# Shaping a minibinder against the addiction module antidote protein of Alloscardovia omnicolens

The addiction module antidote protein of Alloscardovia omnicolens poses a mixed chemical problem. Its aromatic and aliphatic side chains lie among charged ones, many of them acidic, across helices and a long N-terminal loop. A binder must cover nonpolar surface while leaving nearby polar groups with either a partner or access to water.

Target sequence: MTNEKVKLIDWNPVDYLDDEETIASYLNEAAQRENPQILLSALGDVARAYGMGKVAKSAHVNRESLYKSLSENGHPSYETVKNVLKALGFTIHIKQIETK

Starting minibinder, 93 residues: SIMAEKRKEFEKVVGPFMLILGSEARIAKNLEEIIDLFIDGFKELKKRHPKIVKLFIGDKEFKKDDLIKEAKKQGVKSKKQLEDLLQYLLLNN

A model of the two together, with the target as the first chain:
């Protein structure tokens, strides 16, 4: 065995937020985590990749407020979340939870 | 090659997973909670992407006691070191 750990430093997960399918998968997985703040952090990651200023303008919110809202300490309104998703090209679908 | 394309597909699944884990780690109270989150998240990852995960990881399951033992063996002391270890374990199977 002797596993080399240097290669881990050269692998950056943010580089993979580069197409709509991957971003949708990321946001959906974040939305399913028990802590609701995880989705806000994920939206922040995607908004930063897209351009926070462009997202803020399209979502009709103040840029500085958006930075704060899209963090694990943020408390945005549903309207803000919906507008940010729309600015990023996404919408929400309700699925029934499977408990079986 | 076809395998190189499949490896890229696998890494596009692992990348978002590791980003979510990183966000969870910033909130987590200790290293053990991060391990729990990783185990639960990986089970969901296999469910959502069964073909590509099976191709590179097979039927592997991560057990809490095994991960705690490996973290101690590697001298993991910080959340970042634990994230790096978990990322390594996913990518080098």
């Amino acid at each position: 065995m002797t596993n080399e750990k240097v290669k881990l430093i050269d692998w950056n997960p943010v580089d993979y937020l580069d197409d709509e399918e991957t971003i949708a998968s990321y946001l959906n997985e974040a939305a399913q985590r028990e802590n609701p703040q995880i989705l806000l952090s994920a939206l922040g990651d995607v908004a930063r990749a897209y351009g926070m200023g462009k997202v803020a303008k399209s979502a009709h919110v103040n840029r500085e407020s958006l930075y704060k809202s899209l963090s694990e300490n943020g408390h945005p309104s549903y309207e803000t979340v919906k507008n940010v998703l729309k600015a990023l090209g996404f919408t929400i679908h309700i699925k029934q939870i499977e408990t079986k | 090659s076809i395998m190189a394309e499949k490896r890229k597909e696998f890494e596009k699944v692992v990348g978002p997973f590791m980003l979510i884990l990183g966000s969870e780690a910033r909130i987590a109270k200790n290293l053990e909670e991060i391990i729990d989150l990783f185990i639960d998240g990986f089970k969901e990852l296999k469910k959502r992407h069964p073909k590509i995960v099976k191709l590179f990881i097979g039927d592997k399951e991560f057990k809490k006691d095994d991960l705690i033992k490996e973290a101690k063996k590697q001298g993991v002391k910080s959340k970042k070191q634990l994230e790096d270890l978990l990322q390594y374990l996913l990518l080098n199977n």

All structures and binding outcomes here come from a predictive model, and none from an experiment. Each variant is built on the best design so far, the incumbent, and compared with it. Target residues are always marked as such; all others belong to the binder.

## P16G+E44F

The predicted outcome of P16G+E44F is a loss of binding. In the starting design, P16 in helix 1 rests against target Y26, while E44 in helix 2 has no steady contact. The variant cannot be placed reliably on the target. Glycine may give up packing and loosen the helix, though its effect cannot be separated from that of E44F.

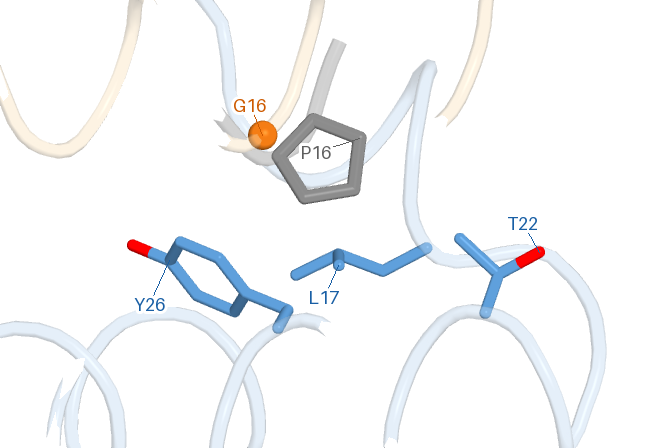
P16G beside target L17, T22 and Y26, with the old side chain in gray, the new in orange and target residues in blue. The close-ups each come from a single predicted structure, whose polar contacts are dashed; the text follows the consensus of the predictions, so the two can differ.

## E24K+R26H+N92I

The modelled interaction of E24K+R26H+N92I loses much strength against the incumbent. In helix 1, E24 forms a salt bridge with target R33, and R26 pairs with target E72 and hydrogen-bonds to target S41. Loop residue N92 only grazes target L8. No dependable pose emerges, but lysine would face a like charge, and the shorter, mostly neutral histidine is probably a poor substitute for arginine.

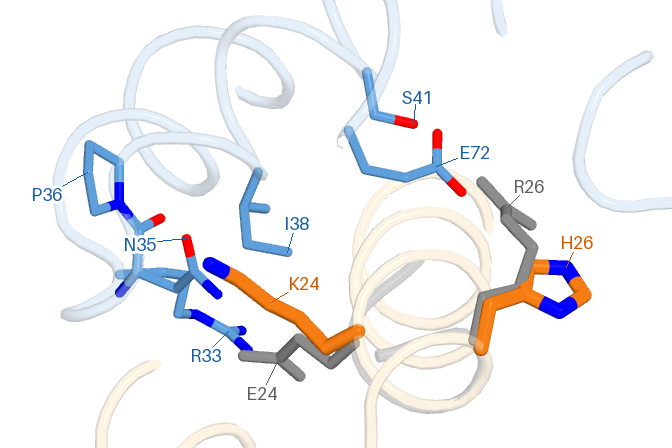
E24K and R26H, laid onto the incumbent's pose, near target R33, I38, S41 and E72.

## K12L+P16Y+S23V

If K12L+P16Y+S23V were made, binding would be expected to suffer badly. Along the incumbent's helix 1, K12 pairs with target D18 and D19, P16 meets target Y26, and S23 hydrogen-bonds to target S41. The variant's placement is uncertain. Added bulk at position 16 or 23 could keep the helix from seating.

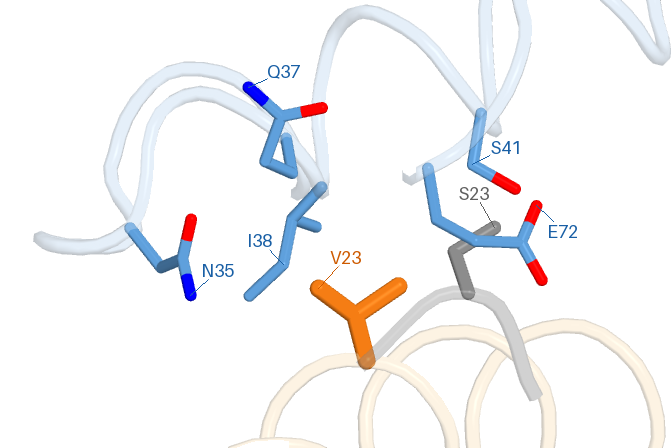
S23V near target Q37, I38 and S41.

## E11W+V14W+S23L

The computed outcome of E11W+V14W+S23L is weaker binding. E11 hydrogen-bonds to target W11 and Y16, and V14 lies against target W11. Leucine at position 23 cannot keep serine's bond to target S41. Three enlarged side chains may crowd helix 1, although there is no trustworthy pose to confirm this.

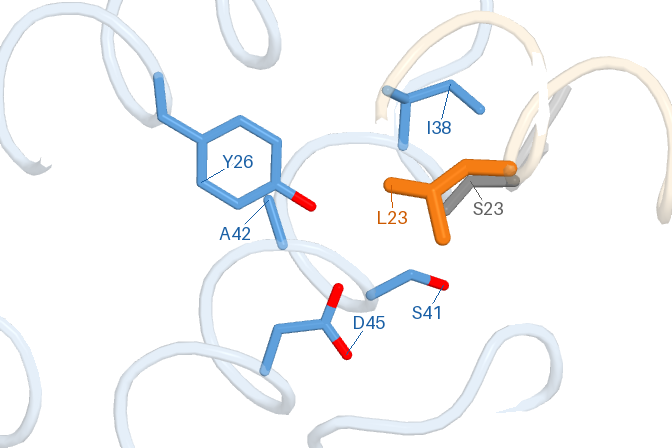
S23L among target Y26, I38, S41, A42 and D45.

## V14I+I20A

The interaction made by V14I+I20A is predicted to lose strength. I20, in helix 1, spans target Y26, E29, A30 and R33, while position 14 borders target W11. The model leaves the new contacts unresolved. Alanine plausibly leaves too much of this surface uncovered, though the extra carbon at position 14 may also matter.

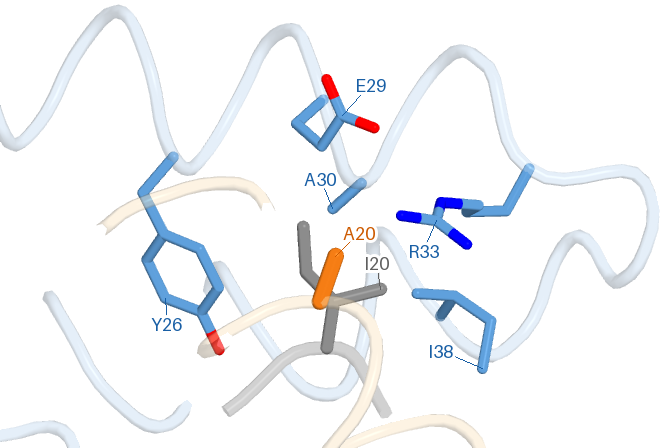
I20A facing target Y26, E29, A30 and R33.

## G15K+P16I+Q74H

With G15K+P16I+Q74H, binding is predicted to improve greatly, and this variant becomes the incumbent. G15 only brushes target W11 and P13, whereas K15 lies along target Y16 and T22 and forms a salt bridge with target D18. I16 keeps proline's contact with target Y26 and adds target T22, S25 and E29. In helix 4, H74 turns a marginal contact into packing against target K5 and V6, with hydrogen bonds to the backbone of target E4 and V6.

The pose also shifts. K12 pairs with target E21 and K80 bonds to the backbone of target W11, while E11 loses its hydrogen bonds to target W11 and Y16. Replacing glycine and proline probably steadies helix 1, but no single substitution can be given the credit.

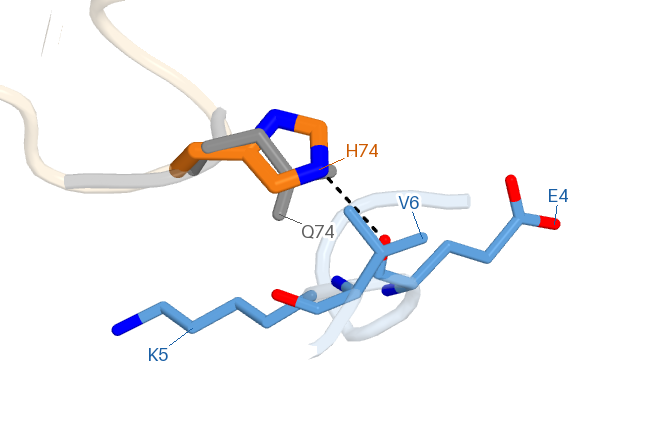
Q74H beside target E4, K5 and V6, with the old binder laid onto the new pose.

## L19V+E24D+I27L

The predicted outcome of L19V+E24D+I27L is a large loss of binding. L19 nestles among target W11, P13, L17 and Y26. Farther along helix 1, E24 and I27 both touch target I38. The variant finds no convincing placement. Valine and aspartate are shorter and less favorable in helices than the residues they replace, so both reach and helix stability may suffer.

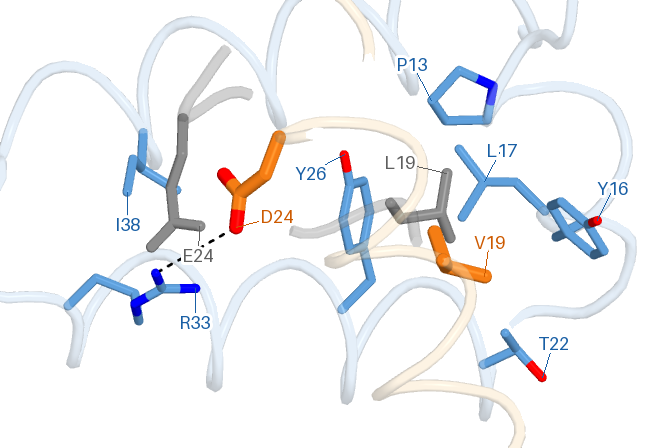
L19V and E24D with target P13, L17, Y26, R33 and I38.

## K15V+I16V+I20Q

The modelled interaction of K15V+I16V+I20Q falls far below the incumbent's in strength. V15 still touches target Y16 but cannot pair with target D18, and V16 retains only target S25. Q20 trades packing on target Y26, E29 and A30 for contact with target R33 and a bond to the backbone of target A30. S23 also loses its bond to target S41. The new contacts apparently cannot repay the lost packing and charge pairing.

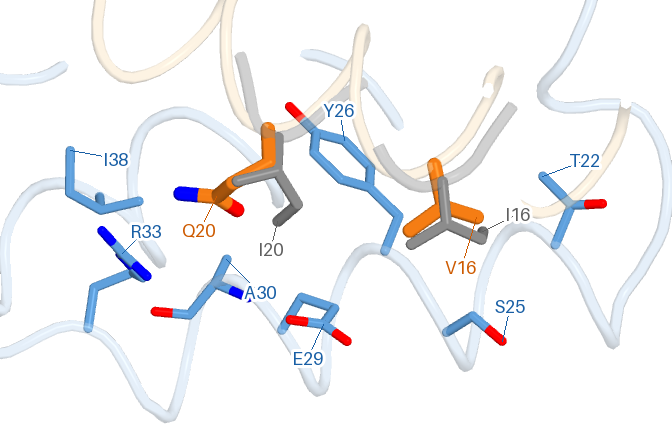
I20Q and I16V along target T22, S25, Y26, E29, A30 and R33.

## I20Y+S23Q

If I20Y+S23Q were made, binding would be severely compromised, according to the prediction. I20 covers target Y26, E29 and A30, and S23 hydrogen-bonds to target Y26 and S41. The variant's pose is unsettled, but two larger side chains on neighboring turns could prop helix 1 away from the target.

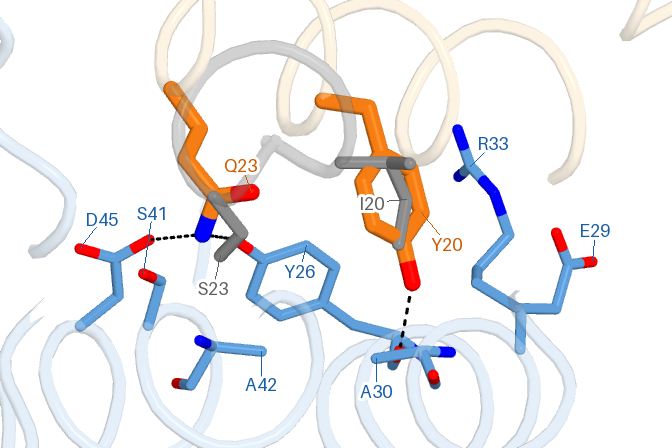
I20Y and S23Q near target Y26, E29, A30 and S41.

## I20M+R26Y

The computed outcome of I20M+R26Y is a steep drop in binding. In the incumbent, R26 bonds to target S41 and pairs with target D45, despite the like charge of target R48 nearby. Tyrosine cannot supply that salt bridge, and flexible methionine may fit position 20 less snugly than isoleucine. Both explanations are inferences, since the variant has no reliable pose.

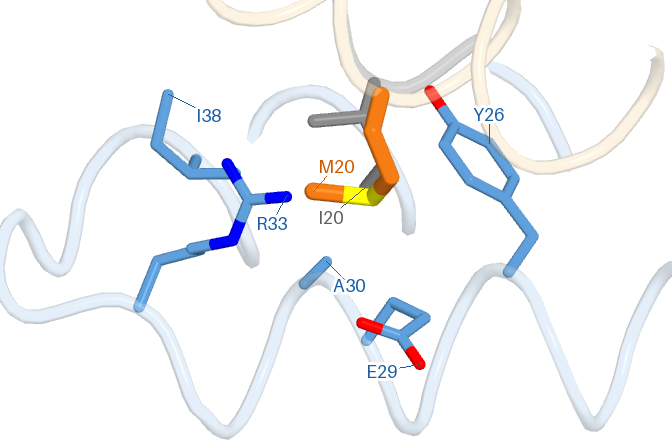
I20M facing target Y26, E29, A30 and R33.

## S23A+E83L

The interaction made by S23A+E83L is predicted to gain much strength, and both substitutions carry forward into the new incumbent. A23 gives up serine's hydrogen bonds and only skims target Y26, I38 and S41. In helix 5, L83 lies against target W11, as glutamate does before the change. Elsewhere, K15 gains a salt bridge with target D19, E70 reaches target M1, and K80 loses a hydrogen bond to the backbone of target W11.

Leucine probably suits the tryptophan ring better than a carboxylate does. Alanine favors helices and has no hydroxyl to strip of water, which may offset the lost bonds. Either substitution, or both, could drive the gain.

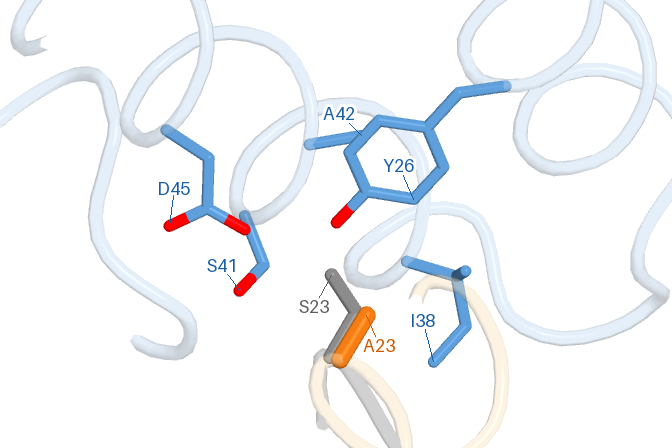
S23A among target Y26, I38, S41, A42 and D45.

## I20L+L89F

With I20L+L89F, binding is expected to be essentially untouched, so the incumbent stays. L20 keeps isoleucine's contacts with target Y26, E29 and A30 and adds target R33. In helix 5, L89 hardly meets target T2, and F89 has no steady partner. Position 20 seems to accept either branched side chain of this size.

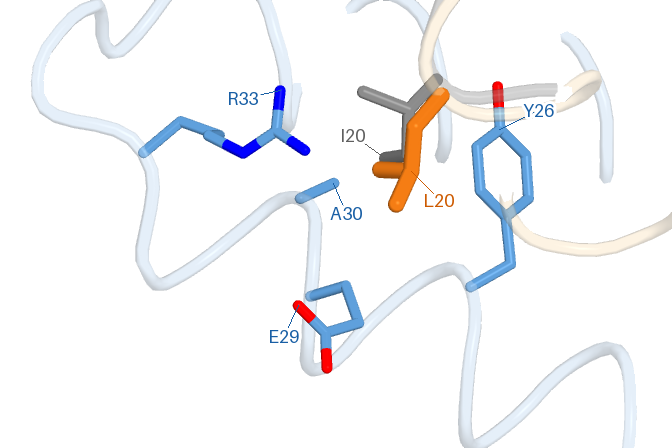
I20L against target Y26, E29, A30 and R33.

## M18V+L19Y+A23K

The predicted outcome of M18V+L19Y+A23K is a large loss of binding. V18 loses methionine's contact with target W11, and Y19 loses leucine's with target L17. K23 makes appealing new contacts, including a hydrogen bond to target S41 and a salt bridge with target D45. However, the pose shifts, and K12 and K15 lose their salt bridges with target E21, D18 and D19. Bulk at positions 19 and 23 may displace the helix, so that a local gain is paid for elsewhere.

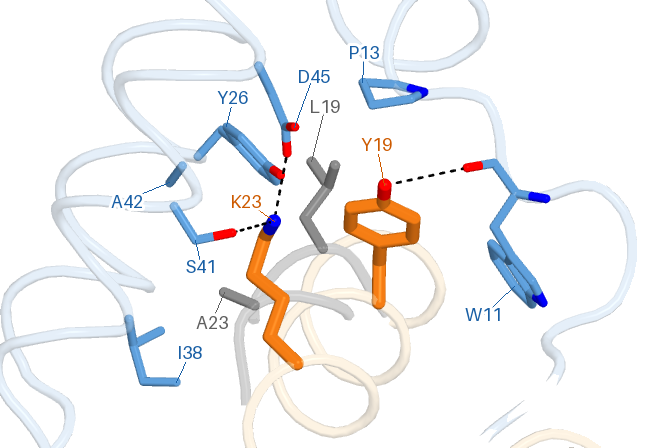
L19Y and A23K with target W11, P13, Y26, S41 and D45.

## K80E+D84N

The modelled interaction of K80E+D84N keeps about the strength of the incumbent, which stays. In helix 5, E80 still touches target D10 and shares a backbone-to-backbone hydrogen bond with target W11. N84, like aspartate, contacts target L8 and I9 and bonds to the latter's backbone. Charge probably matters little here because neither bond requires it.

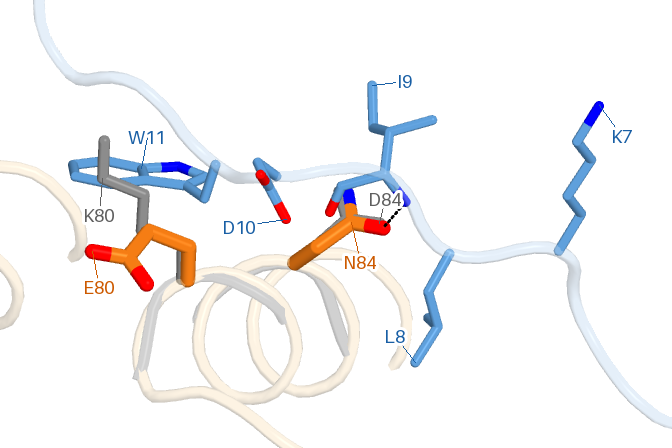
D84N and K80E along target L8, I9, D10 and W11.

## K12I+R48P

If K12I+R48P were made, predicted binding would scarcely move, and neither substitution is kept. K12 pairs with target E21, and R48 in helix 2 pairs with target E29. Neither replacement holds a steady contact. Relief of repulsion from target R33 and a new bond from K15 to target T22 may compensate, or these salt bridges may simply contribute little.

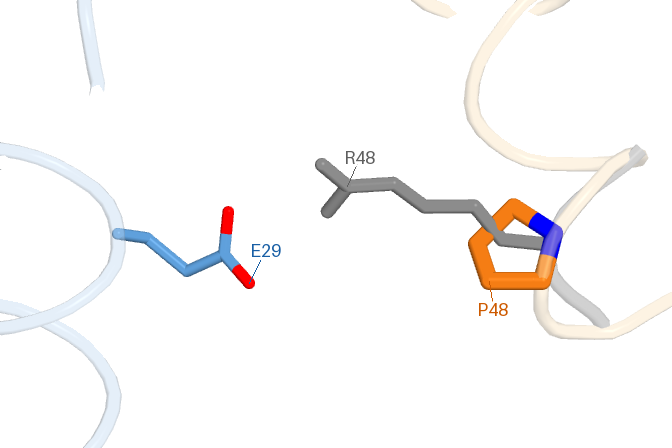
R48P near target E29.

## H74Q+D84A

The computed outcome of H74Q+D84A is no real change in binding, and the incumbent stays. Like histidine, Q74 contacts target K5 and bonds to the backbone of target V6, and it adds bonds to target T2 and E4. A84 loses the bond to target I9, while D66 gains contact with target M1. This return to glutamine suggests that the earlier gain owes more to positions 15 and 16, though D84A blurs the comparison.

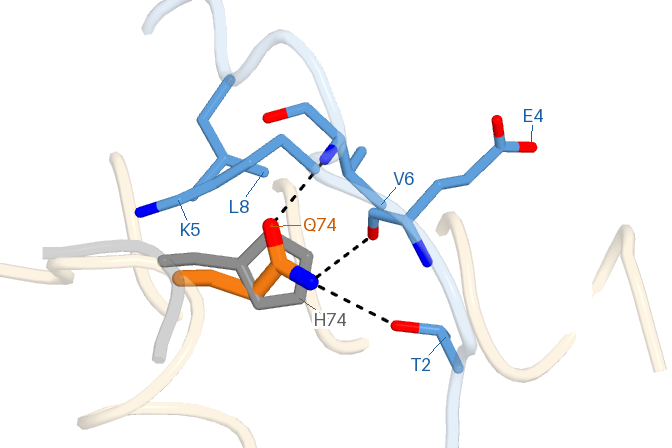
H74Q beside target T2, E4, K5, V6 and L8.

## What this target wants from a binder

The best design overall carries G15K+P16I+S23A+Q74H+E83L. Its interface is modelled with confidence, and it is predicted to bind far better than the start.

Final sequence: SIMAEKRKEFEKVVKIFMLILGAEARIAKNLEEIIDLFIDGFKELKKRHPKIVKLFIGDKEFKKDDLIKEAKKHGVKSKKQLLDLLQYLLLNN

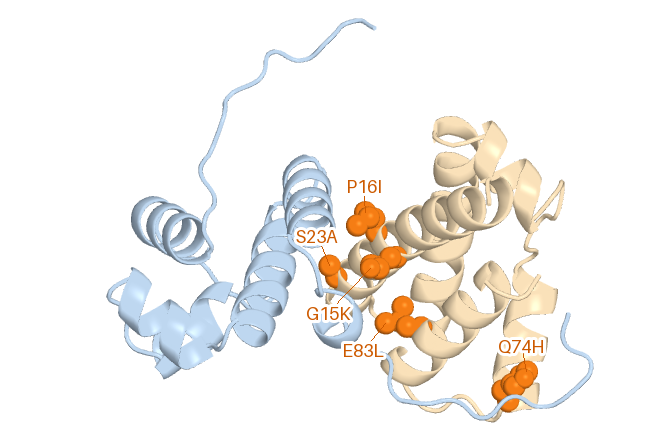
The final complex, with the target in pale blue, the binder in pale orange and side chains that differ from the start as orange spheres.

The predictions favor an interface carried by helix 1, although substitutions come in groups and single-position preferences remain inferences. At its center are medium-sized aliphatic side chains: isoleucine at 16 against target T22 and S25, leucine at 19 among target W11, P13, L17 and Y26, and isoleucine or leucine at 20 over target Y26, E29 and A30. Position 23 is best kept small, and leucine at 83 offers target W11 a nonpolar neighbor.

Around this center, the favored designs match charges: K15 with target D18 and D19, E24 with target R33, and R26 with target D45. Positions 74, 80 and 84, along the target's N-terminal loop, appear more tolerant, as do 12 and 48.

The predictions argue against glycine or proline at 15 and 16, against shortened or aromatic side chains at 16, 19 and 20, and against anything larger than serine at 23. They also discourage adding a polar contact at the cost of the central packing.